# Mutations in an antibody Fv against BolA

The target was cell division protein BolA from Gammaproteobacteria.

Target sequence: MDAATVKALVLAQLPDCECHVQGEGANYDIDVVGDVFEGKRAVQRQQLVYAALSDNIADGSIHAVNIRTATPAERQAR

Starting Fv, with VH and VL each numbered sequentially: VH: EVKLVESGGDLVKPGGSLKLSCAASGFTFSLSWMSWVRQTPDKRLEWVATINIIGDKTYYPDSVKGRFTISRDNAKNTLYLQMSSLKSEDTAMYYCARDYVGPLFGLAYWGQGTTVTVSS VL: DIELTQSPSSLTVTAGEKVTMSCKSSQSLLFPKSGLNMLTWYQQKPGQPPKLLIYWASNRYSGVPDRFTGSGSGRDFTLTISSVQAEDLAVYYCQNTLNYPHTFGAGTKLELK

Folding the sequences together gives this model.
């Protein structure tokens, strides 16, 4: 698995988001920004991104992911 | 093993209503976008409805919007299609399908289908 | 709505022949954020539901034999079977997965002589 493919999987699940992926092999850092996260708790946000990768985590092609999510407003307030 | 079993197909008169169910197993249903696709007697495939993982976004083509409602019960691993104001052109085999990764990918798993016939 | 035109509507071939079929889209299926084309191919054998063959225009789904190749970009897509086997007799459908409605082509039926 590579970072470009992980990004494509996340964007296939969340096509209206911005997505940045770093990593290689089976371990990735994933940053996702989108309006889809508005009004959602941290667990729901994680589940939305995780859903794109759940089969790959189950089959071992992805071992570990670190997922960070934000709305556009939250990113700007930093 | 992924398994999708549709039920509830029947013969109904025009203007009637029908509720289809799809029982899912062998995958984490609550992490999957789900769809209904129908196949008409002439073998044409038509996308009918899609629902996201938590059920707060639903999508329909104009041909069924306002008449069909997709819903899900993640606690029961069950997908539903409520159909109303049925027309003869709604006659088809209705498939439950799992969107693999999400809406941009495709439908990796399909059930066997349930038949809806709308006839006077 | 995106329209998909599949051609030919049917093919009759001898086992071992190379087969090529076309899917043409009324709009580009390129998704700029990933650089991938959101076109999916399905195989449907008689009495069975459709089965996913190719996703993102050229990626074979798990378990799909190497003789199946998807290609193309933008508006023009091709499915090629390099050496047709008896079990490949089916109807092949393409689907737009870029924009709702996620429309299907009318299919190409592959038959054996």
């Amino acid at each position: 698995m590579d970072a470009a493919t992980v990004k494509a999987l996340v964007l296939a699940q969340l096509p209206d988001c911005e997505c940045h992926v770093q990593g290689e092999g089976a371990n990735y850092d994933i940053d996702v920004v989108g309006d889809v996260f508005e009004g959602k708790r941290a667990v729901q946000r994680q589940q939305l991104v995780y859903a794109a990768l759940s089969d790959n985590i189950a089959d071992g092609s992805i071992h570990a992911v670190n997922i960070r999510t934000a709305t556009p407003a939250e990113r700007q307030a930093r | 093993e992924v398994k999708l079993v549709e039920s509830g197909g029947d013969l109904v008169k025009p203007g009637g209503s029908l509720k289809l169910s799809c029982a899912a197993s062998g995958f984490t249903f609550s992490l999957s976008w789900m769809s209904w696709v129908r196949q008409t007697p002439d073998k044409r495939l038509e996308w009918v409805a899609t629902i996201n993982i938590i059920g707060d976004k639903t999508y329909y083509p104009d041909s069924v919007k306002g008449r069909f409602t997709i819903s899900r019960d993640n606690a029961k691993n069950t997908l539903y299609l409520q159909m109303s104001s049925l027309k003869s052109e709604d006659t088809a085999m209705y498939y439950c399908a799992r969107d693999y990764v999400g809406p941009l990918f495709g439908l990796a798993y399909w059930g066997q289908g349930t038949t809806v016939t709308v006839s006077s | 709505d995106i329209e998909l035109t599949q051609s030919p509507s049917s093919l009759t071939v001898t086992a071992g022949e190379k087969v090529t079929m076309s899917c043409k889209s009324s709009q580009s299926l390129l998704f700029p954020k990933s650089g991938l084309n959101m076109l999916t191919w399905y195989q449907q054998k008689p009495g069975q539901p459709p089965k996913l063959l190719i996703y993102w225009a050229s990626n074979r789904y798990s378990g799909v034999p190497d003789r199946f190749t998807g290609s193309g970009s933008g508006r023009d897509f091709t499915l090629t079977i390099s050496s047709v086997q008896a079990e490949d007799l089916a109807v092949y459908y393409c689907q737009n997965t870029l924009n709702y409605p996620h429309t299907f082509g009318a299919g190409t039926k592959l038959e054996l002589k």

All structures and binding outcomes described here were predicted by computation, and none was measured.

## VH I54F and VL T97V

The first variant, VH I54F with VL T97V, was predicted to bind far better than the start and became the working design. In CDR-H2, VH Ile54 had only grazed target Lys40, whereas phenylalanine lay against Lys40, Gln44, Gln47 and Leu48. Its broad ring probably covered the leucine and the aliphatic stems of the polar side chains. VL position 97 made no lasting contact either way, although its contribution was not isolated.

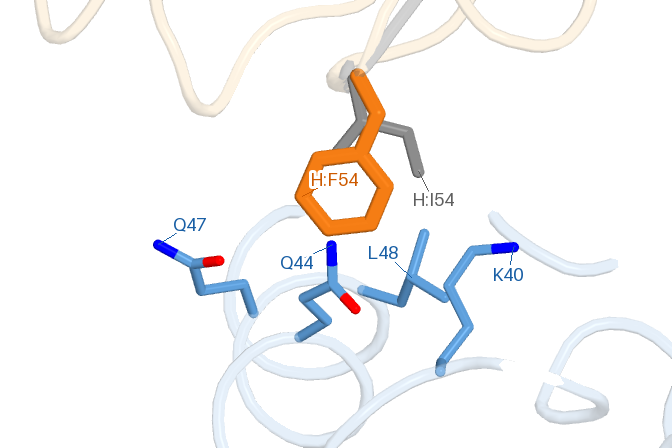
VH I54F beside target Lys40, Gln44, Gln47 and Leu48, with the old side chain gray, the new one orange and target residues blue. Only one of the repeated predictions is pictured each time, with dashes for its possible hydrogen bonds; a bond that most other predictions lack is treated as absent in the text.

## VH W33Q, F54S and L104K

Predicted affinity was far lower with VH W33Q, F54S and L104K, which were discarded. No reliable pose emerged, leaving only the earlier contacts as clues. VH Trp33 had hydrogen-bonded to target Gln13, VH Phe54 had covered the patch around target Leu48, and VH Leu104 had rested on target Ala12 and Pro15. Polar replacements plausibly removed too much hydrophobic surface.

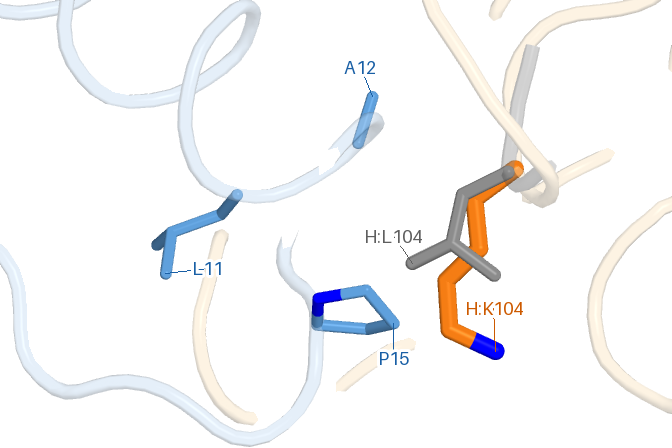
VH L104K with target Leu11, Ala12 and Pro15.

## VH R98H and P103Y

Pairing VH R98H with P103Y was predicted to diminish binding greatly, and the working design stood. The variant could not be placed with confidence. In CDR-H3, VH Arg98 had formed a salt bridge with target Asp55, which a shorter, mostly neutral histidine would struggle to keep. VH Pro103 had touched target Gln13 and may also have stiffened the loop.

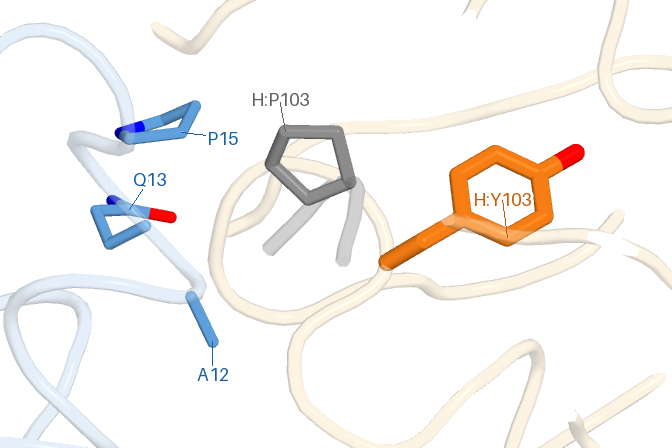
VH P103Y, laid onto the earlier design's pose, with target Ala12, Gln13 and Pro15.

## VH K57S and F105S, and VL P32S

The variant carrying VH K57S, VH F105S and VL P32S was superior by the score and became the working design. None of these positions held a stable target contact before or after. Elsewhere, VH Pro103 regained a contact with target Pro15 lost in the first variant, while VH Tyr100 left target Asp55. These shifts did not clearly explain the gain.

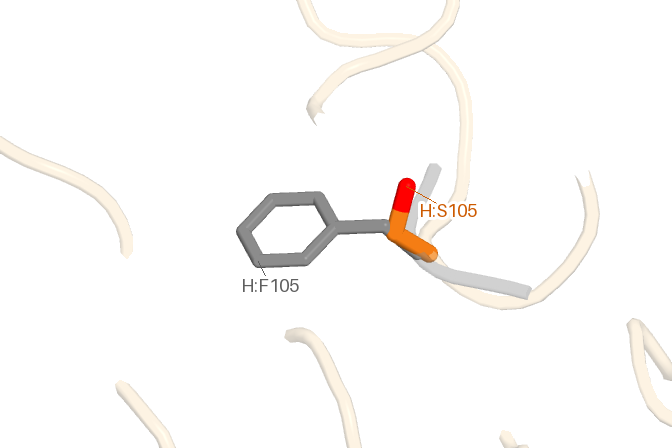
VH F105S, with no target residue near enough to be drawn.

## VH S32Y and VL N99S

With VH S32Y and VL N99S, the Fv was expected to be a weaker binder, and the pair was set aside. The CDR-H1 tyrosine hydrogen-bonded to target Asp55, where serine had made no steady contact, but VH Ile53 lost target Ala51 and VH Pro103 lost target Pro15. VL position 99 stayed out of contact. The lost packing may have outweighed the new bond.

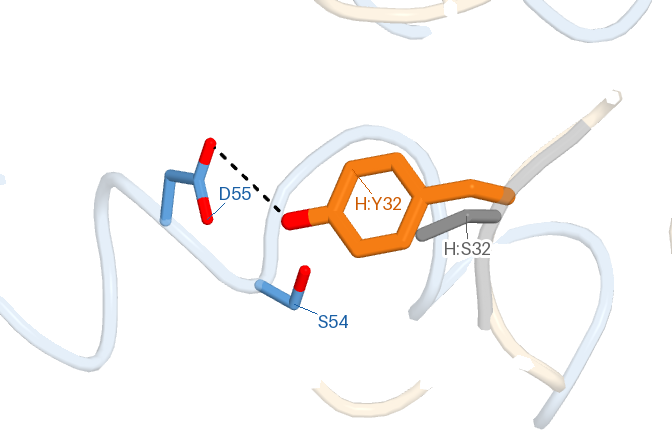
VH S32Y with target Ser54 and Asp55.

## VH G102A, and VL F31I and S34N

Combining VH G102A with VL F31I and S34N gave a variant predicted to bind far worse, so it was dropped. Its pose was uncertain. VH Gly102 had skimmed target Ala12 and Gln13, perhaps leaving little room for a side chain. In CDR-L1, VL Phe31 had covered target Leu11 and Pro15, and VL Ser34 had met target Ala8. Their replacements may have fitted this nonpolar surface poorly.

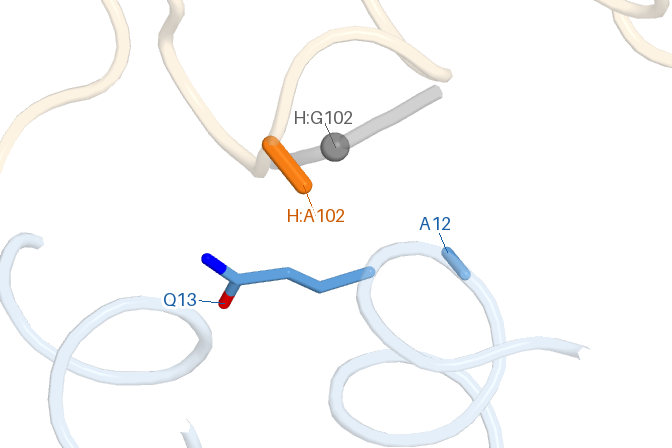
VH G102A with target Ala12 and Gln13.

## VH F54L and VL K33G

VH F54L with VL K33G was far inferior by the score and was not kept. Leucine retained target Lys40, Gln44 and Leu48 but missed Gln47. VL Lys33 had lain along target Leu11 and hydrogen-bonded to the backbone of Pro15 and Cys17, whereas glycine only brushed target Lys7 and Leu11. Either loss could have mattered, since lysine offered both a long nonpolar stem and a hydrogen-bonding tip, and phenylalanine a wider face.

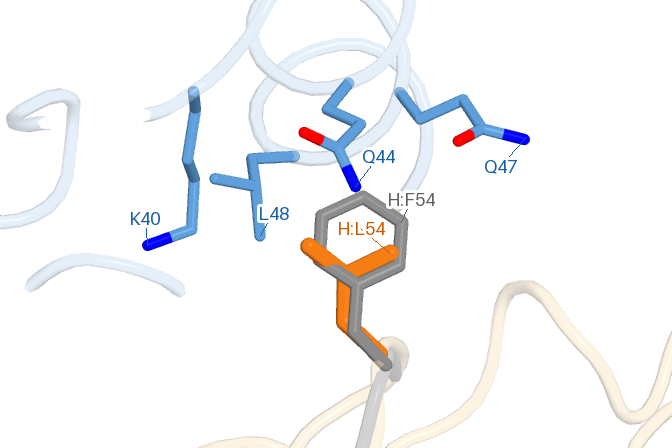
VH F54L with target Lys40, Gln44, Gln47 and Leu48.

## VH F54I and D56G

After VH F54I and D56G, predicted affinity was much lower, and both were rejected. Isoleucine again scarcely reached target Lys40, and glycine removed the salt bridge from VH Asp56 to that lysine. VH Leu31 and Ile53 also lost some packing. This part of BolA apparently favored an aromatic ring beside a negative charge, though the two effects were not separated.

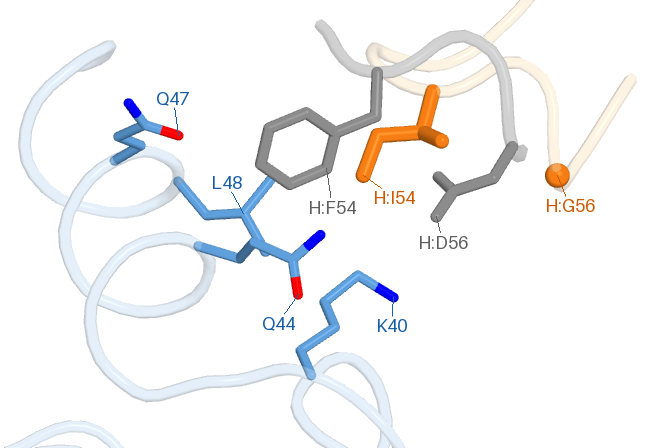
VH F54I and D56G with target Lys40, Gln44, Gln47 and Leu48.

## VH G102Y and P103T, and VL L36V

VH G102Y, VH P103T and VL L36V were together predicted to diminish binding sharply and went no further. Tyrosine added packing against target Ala12, Gln13 and Pro15, but threonine gave up the proline's contacts, and VH Leu104 lost its backbone hydrogen bond with target Ala12. VL position 36 remained marginal beside target Ala8. Replacing the Gly-Pro pair probably distorted CDR-H3 at a cost the new packing could not repay.

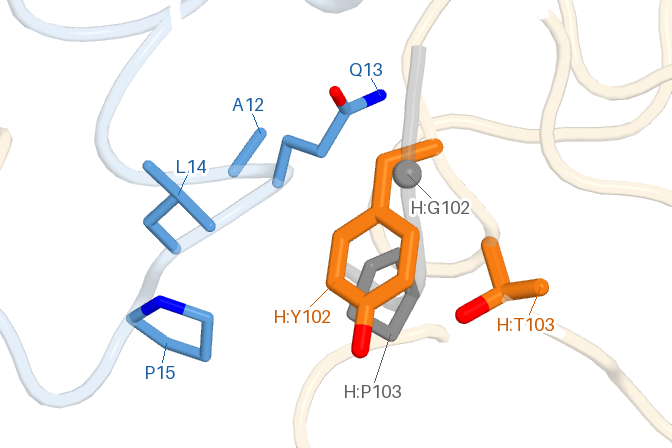
VH G102Y and P103T with target Ala12, Gln13, Leu14 and Pro15.

## VH S32Y and D99N

VH S32Y with D99N was predicted to boost binding, and this variant became the working design. Unlike serine, tyrosine reached target Ser54 and Asp55 with hydrogen bonds. VH position 99 had no stable contact in either form, but the VH Gly102 backbone gained a hydrogen bond to target Gln13, and VL Trp56 gained target Ala12. VH Leu31, Trp33 and Ile53 each shed some packing.

Because S32Y had fared worse alongside VL N99S, the accompanying mutation evidently mattered. Removing the charge at VH position 99 may have helped CDR-H3 settle.

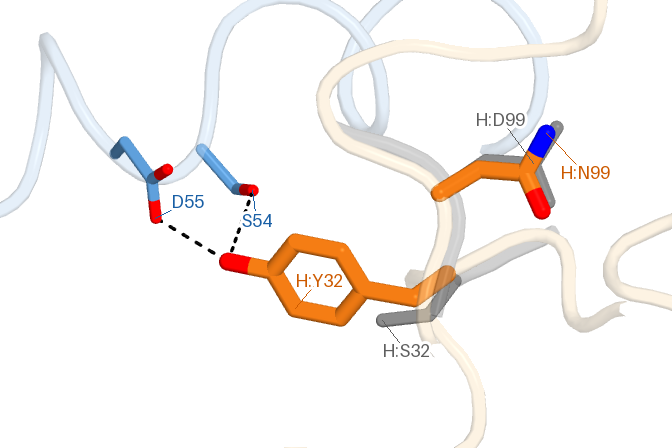
VH S32Y and D99N with target Ser54 and Asp55.

## VH R98K and V101A

The VH R98K and V101A variant was predicted to bind worse and was not adopted. Lysine kept the positive charge but not arginine's salt bridge with target Asp55. VH Val101 had nestled among target Leu9, Ala12, Gln13 and Ala52, which alanine hardly reached. Both sites seemed to depend on side-chain size and shape.

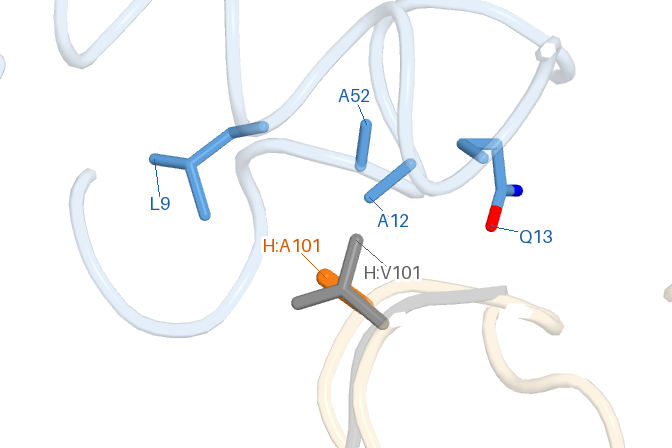
VH V101A with target Leu9, Ala12, Gln13 and Ala52.

## VH S57K, and VL S34T and N99S

Predicted affinity was essentially unchanged by VH S57K with VL S34T and N99S, so the working design was retained. Threonine's extra methyl group accompanied closer packing on target Ala8 and Leu11, without net benefit. The other two positions lacked steady contacts and appeared tolerant in this combination.

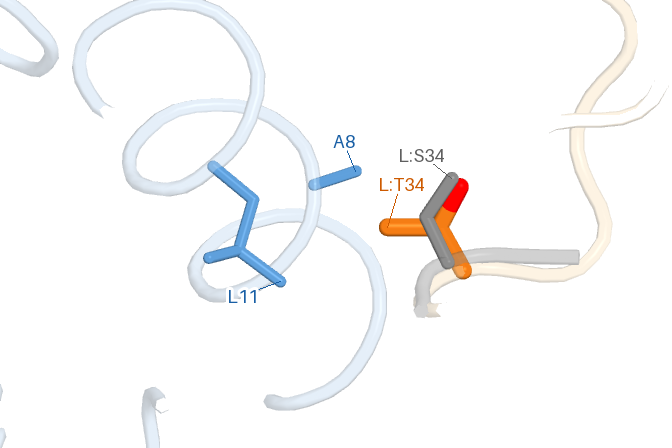
VL S34T with target Ala8 and Leu11.

## VH Y32S, F54I and D56G

An Fv bearing VH Y32S, F54I and D56G was expected to be a much weaker binder and was discarded. It lost the hydrogen bonds to target Ser54 and Asp55, the aromatic packing around Leu48 and the salt bridge to Lys40. VH Leu31 and Ile53 recovered contacts with target Tyr50 and Ala51, respectively, which apparently could not compensate.

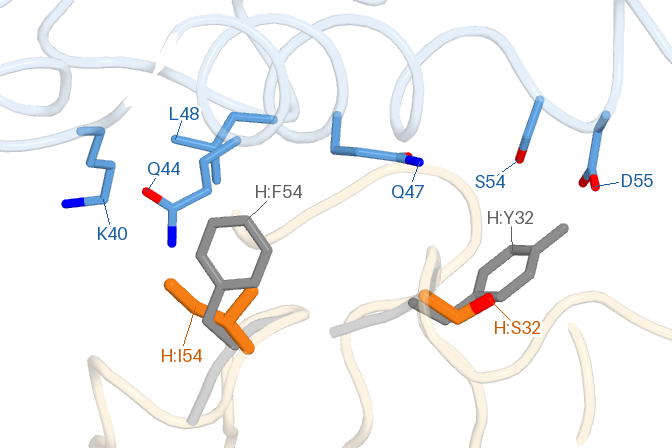
VH F54I and Y32S with target Lys40, Gln44, Gln47, Leu48, Ser54 and Asp55.

## VH D56Y, V101I and G102S

By the score, VH D56Y with V101I and G102S was far inferior, leaving the working design in place. No dependable pose was obtained. Tyrosine removed the charge that had paired with target Lys40, while the larger CDR-H3 residues may have crowded target Ala12 and Gln13, where valine had packed and glycine had hydrogen-bonded.

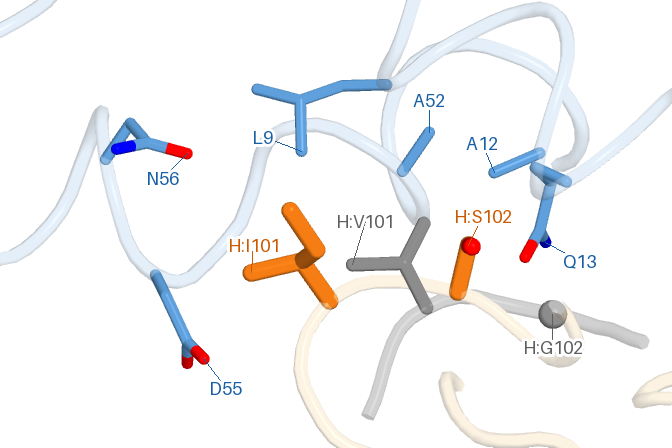
VH V101I and G102S, laid onto the earlier design's pose, with target Leu9, Ala12, Gln13, Ala52, Asp55 and Asn56.

## VH F54T and L104W

The variant with VH F54T and L104W was predicted to bind far worse and was rejected. Threonine kept none of phenylalanine's contacts. Tryptophan still touched target Pro15 but lost leucine's packing and backbone bond with Ala12. The Fv shifted, making new contacts through CDR-H1 but breaking the links from VH Asp56 to target Lys40 and from VH Tyr32 to target Asp55. The replaced residues may have anchored its orientation.

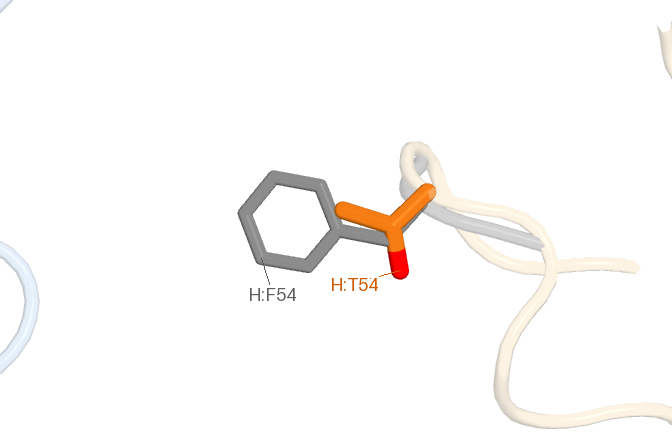
VH F54T, with the old binder laid onto the new pose and no target residue near enough to be drawn.

## The resulting design and the preferences of BolA

The best design overall carried VH S32Y, I54F, K57S, D99N and F105S, and VL P32S and T97V. It was predicted to bind far better than the start, with a confidently modelled interface.

Final sequence: VH: EVKLVESGGDLVKPGGSLKLSCAASGFTFSLYWMSWVRQTPDKRLEWVATINIFGDSTYYPDSVKGRFTISRDNAKNTLYLQMSSLKSEDTAMYYCARNYVGPLSGLAYWGQGTTVTVSS VL: DIELTQSPSSLTVTAGEKVTMSCKSSQSLLFSKSGLNMLTWYQQKPGQPPKLLIYWASNRYSGVPDRFTGSGSGRDFTLTISSVQAEDLAVYYCQNVLNYPHTFGAGTKLELK

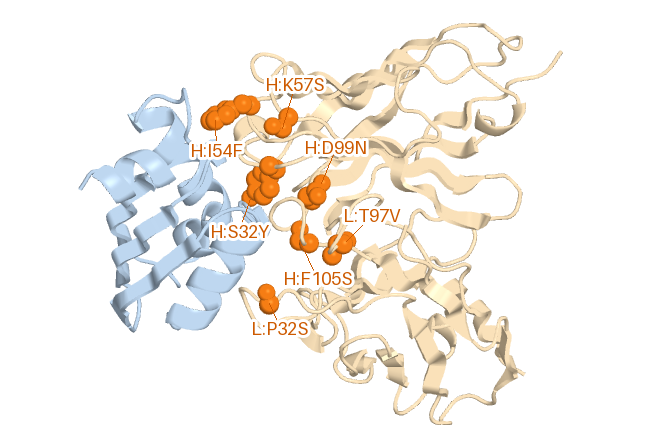
The whole final complex, with BolA pale blue, the Fv pale orange and side chains differing from the start as orange spheres.

The predictions favored an aromatic ring at VH position 54, over target Lys40, Gln44, Gln47 and Leu48, with an acidic VH Asp56 paired to target Lys40. Target Asp55 was best served by VH Arg98 and, alongside VH Asn99, a hydrogen-bonding VH Tyr32. In CDR-H3, they favored the compact, nonpolar run of Val101, Gly102, Pro103 and Leu104, with backbone bonds to target Ala12 and Gln13. Aromatic VL Phe31 and Trp56 covered the neighboring nonpolar surface, while the long VL Lys33 reached the target backbone at Pro15 and Cys17.

The predictions disfavored smaller residues at VH position 54, loss of either salt bridge or of VL Lys33, and changes of size or charge at the CDR-H3 tip. Since every variant combined mutations, these preferences remained inferences about individual positions.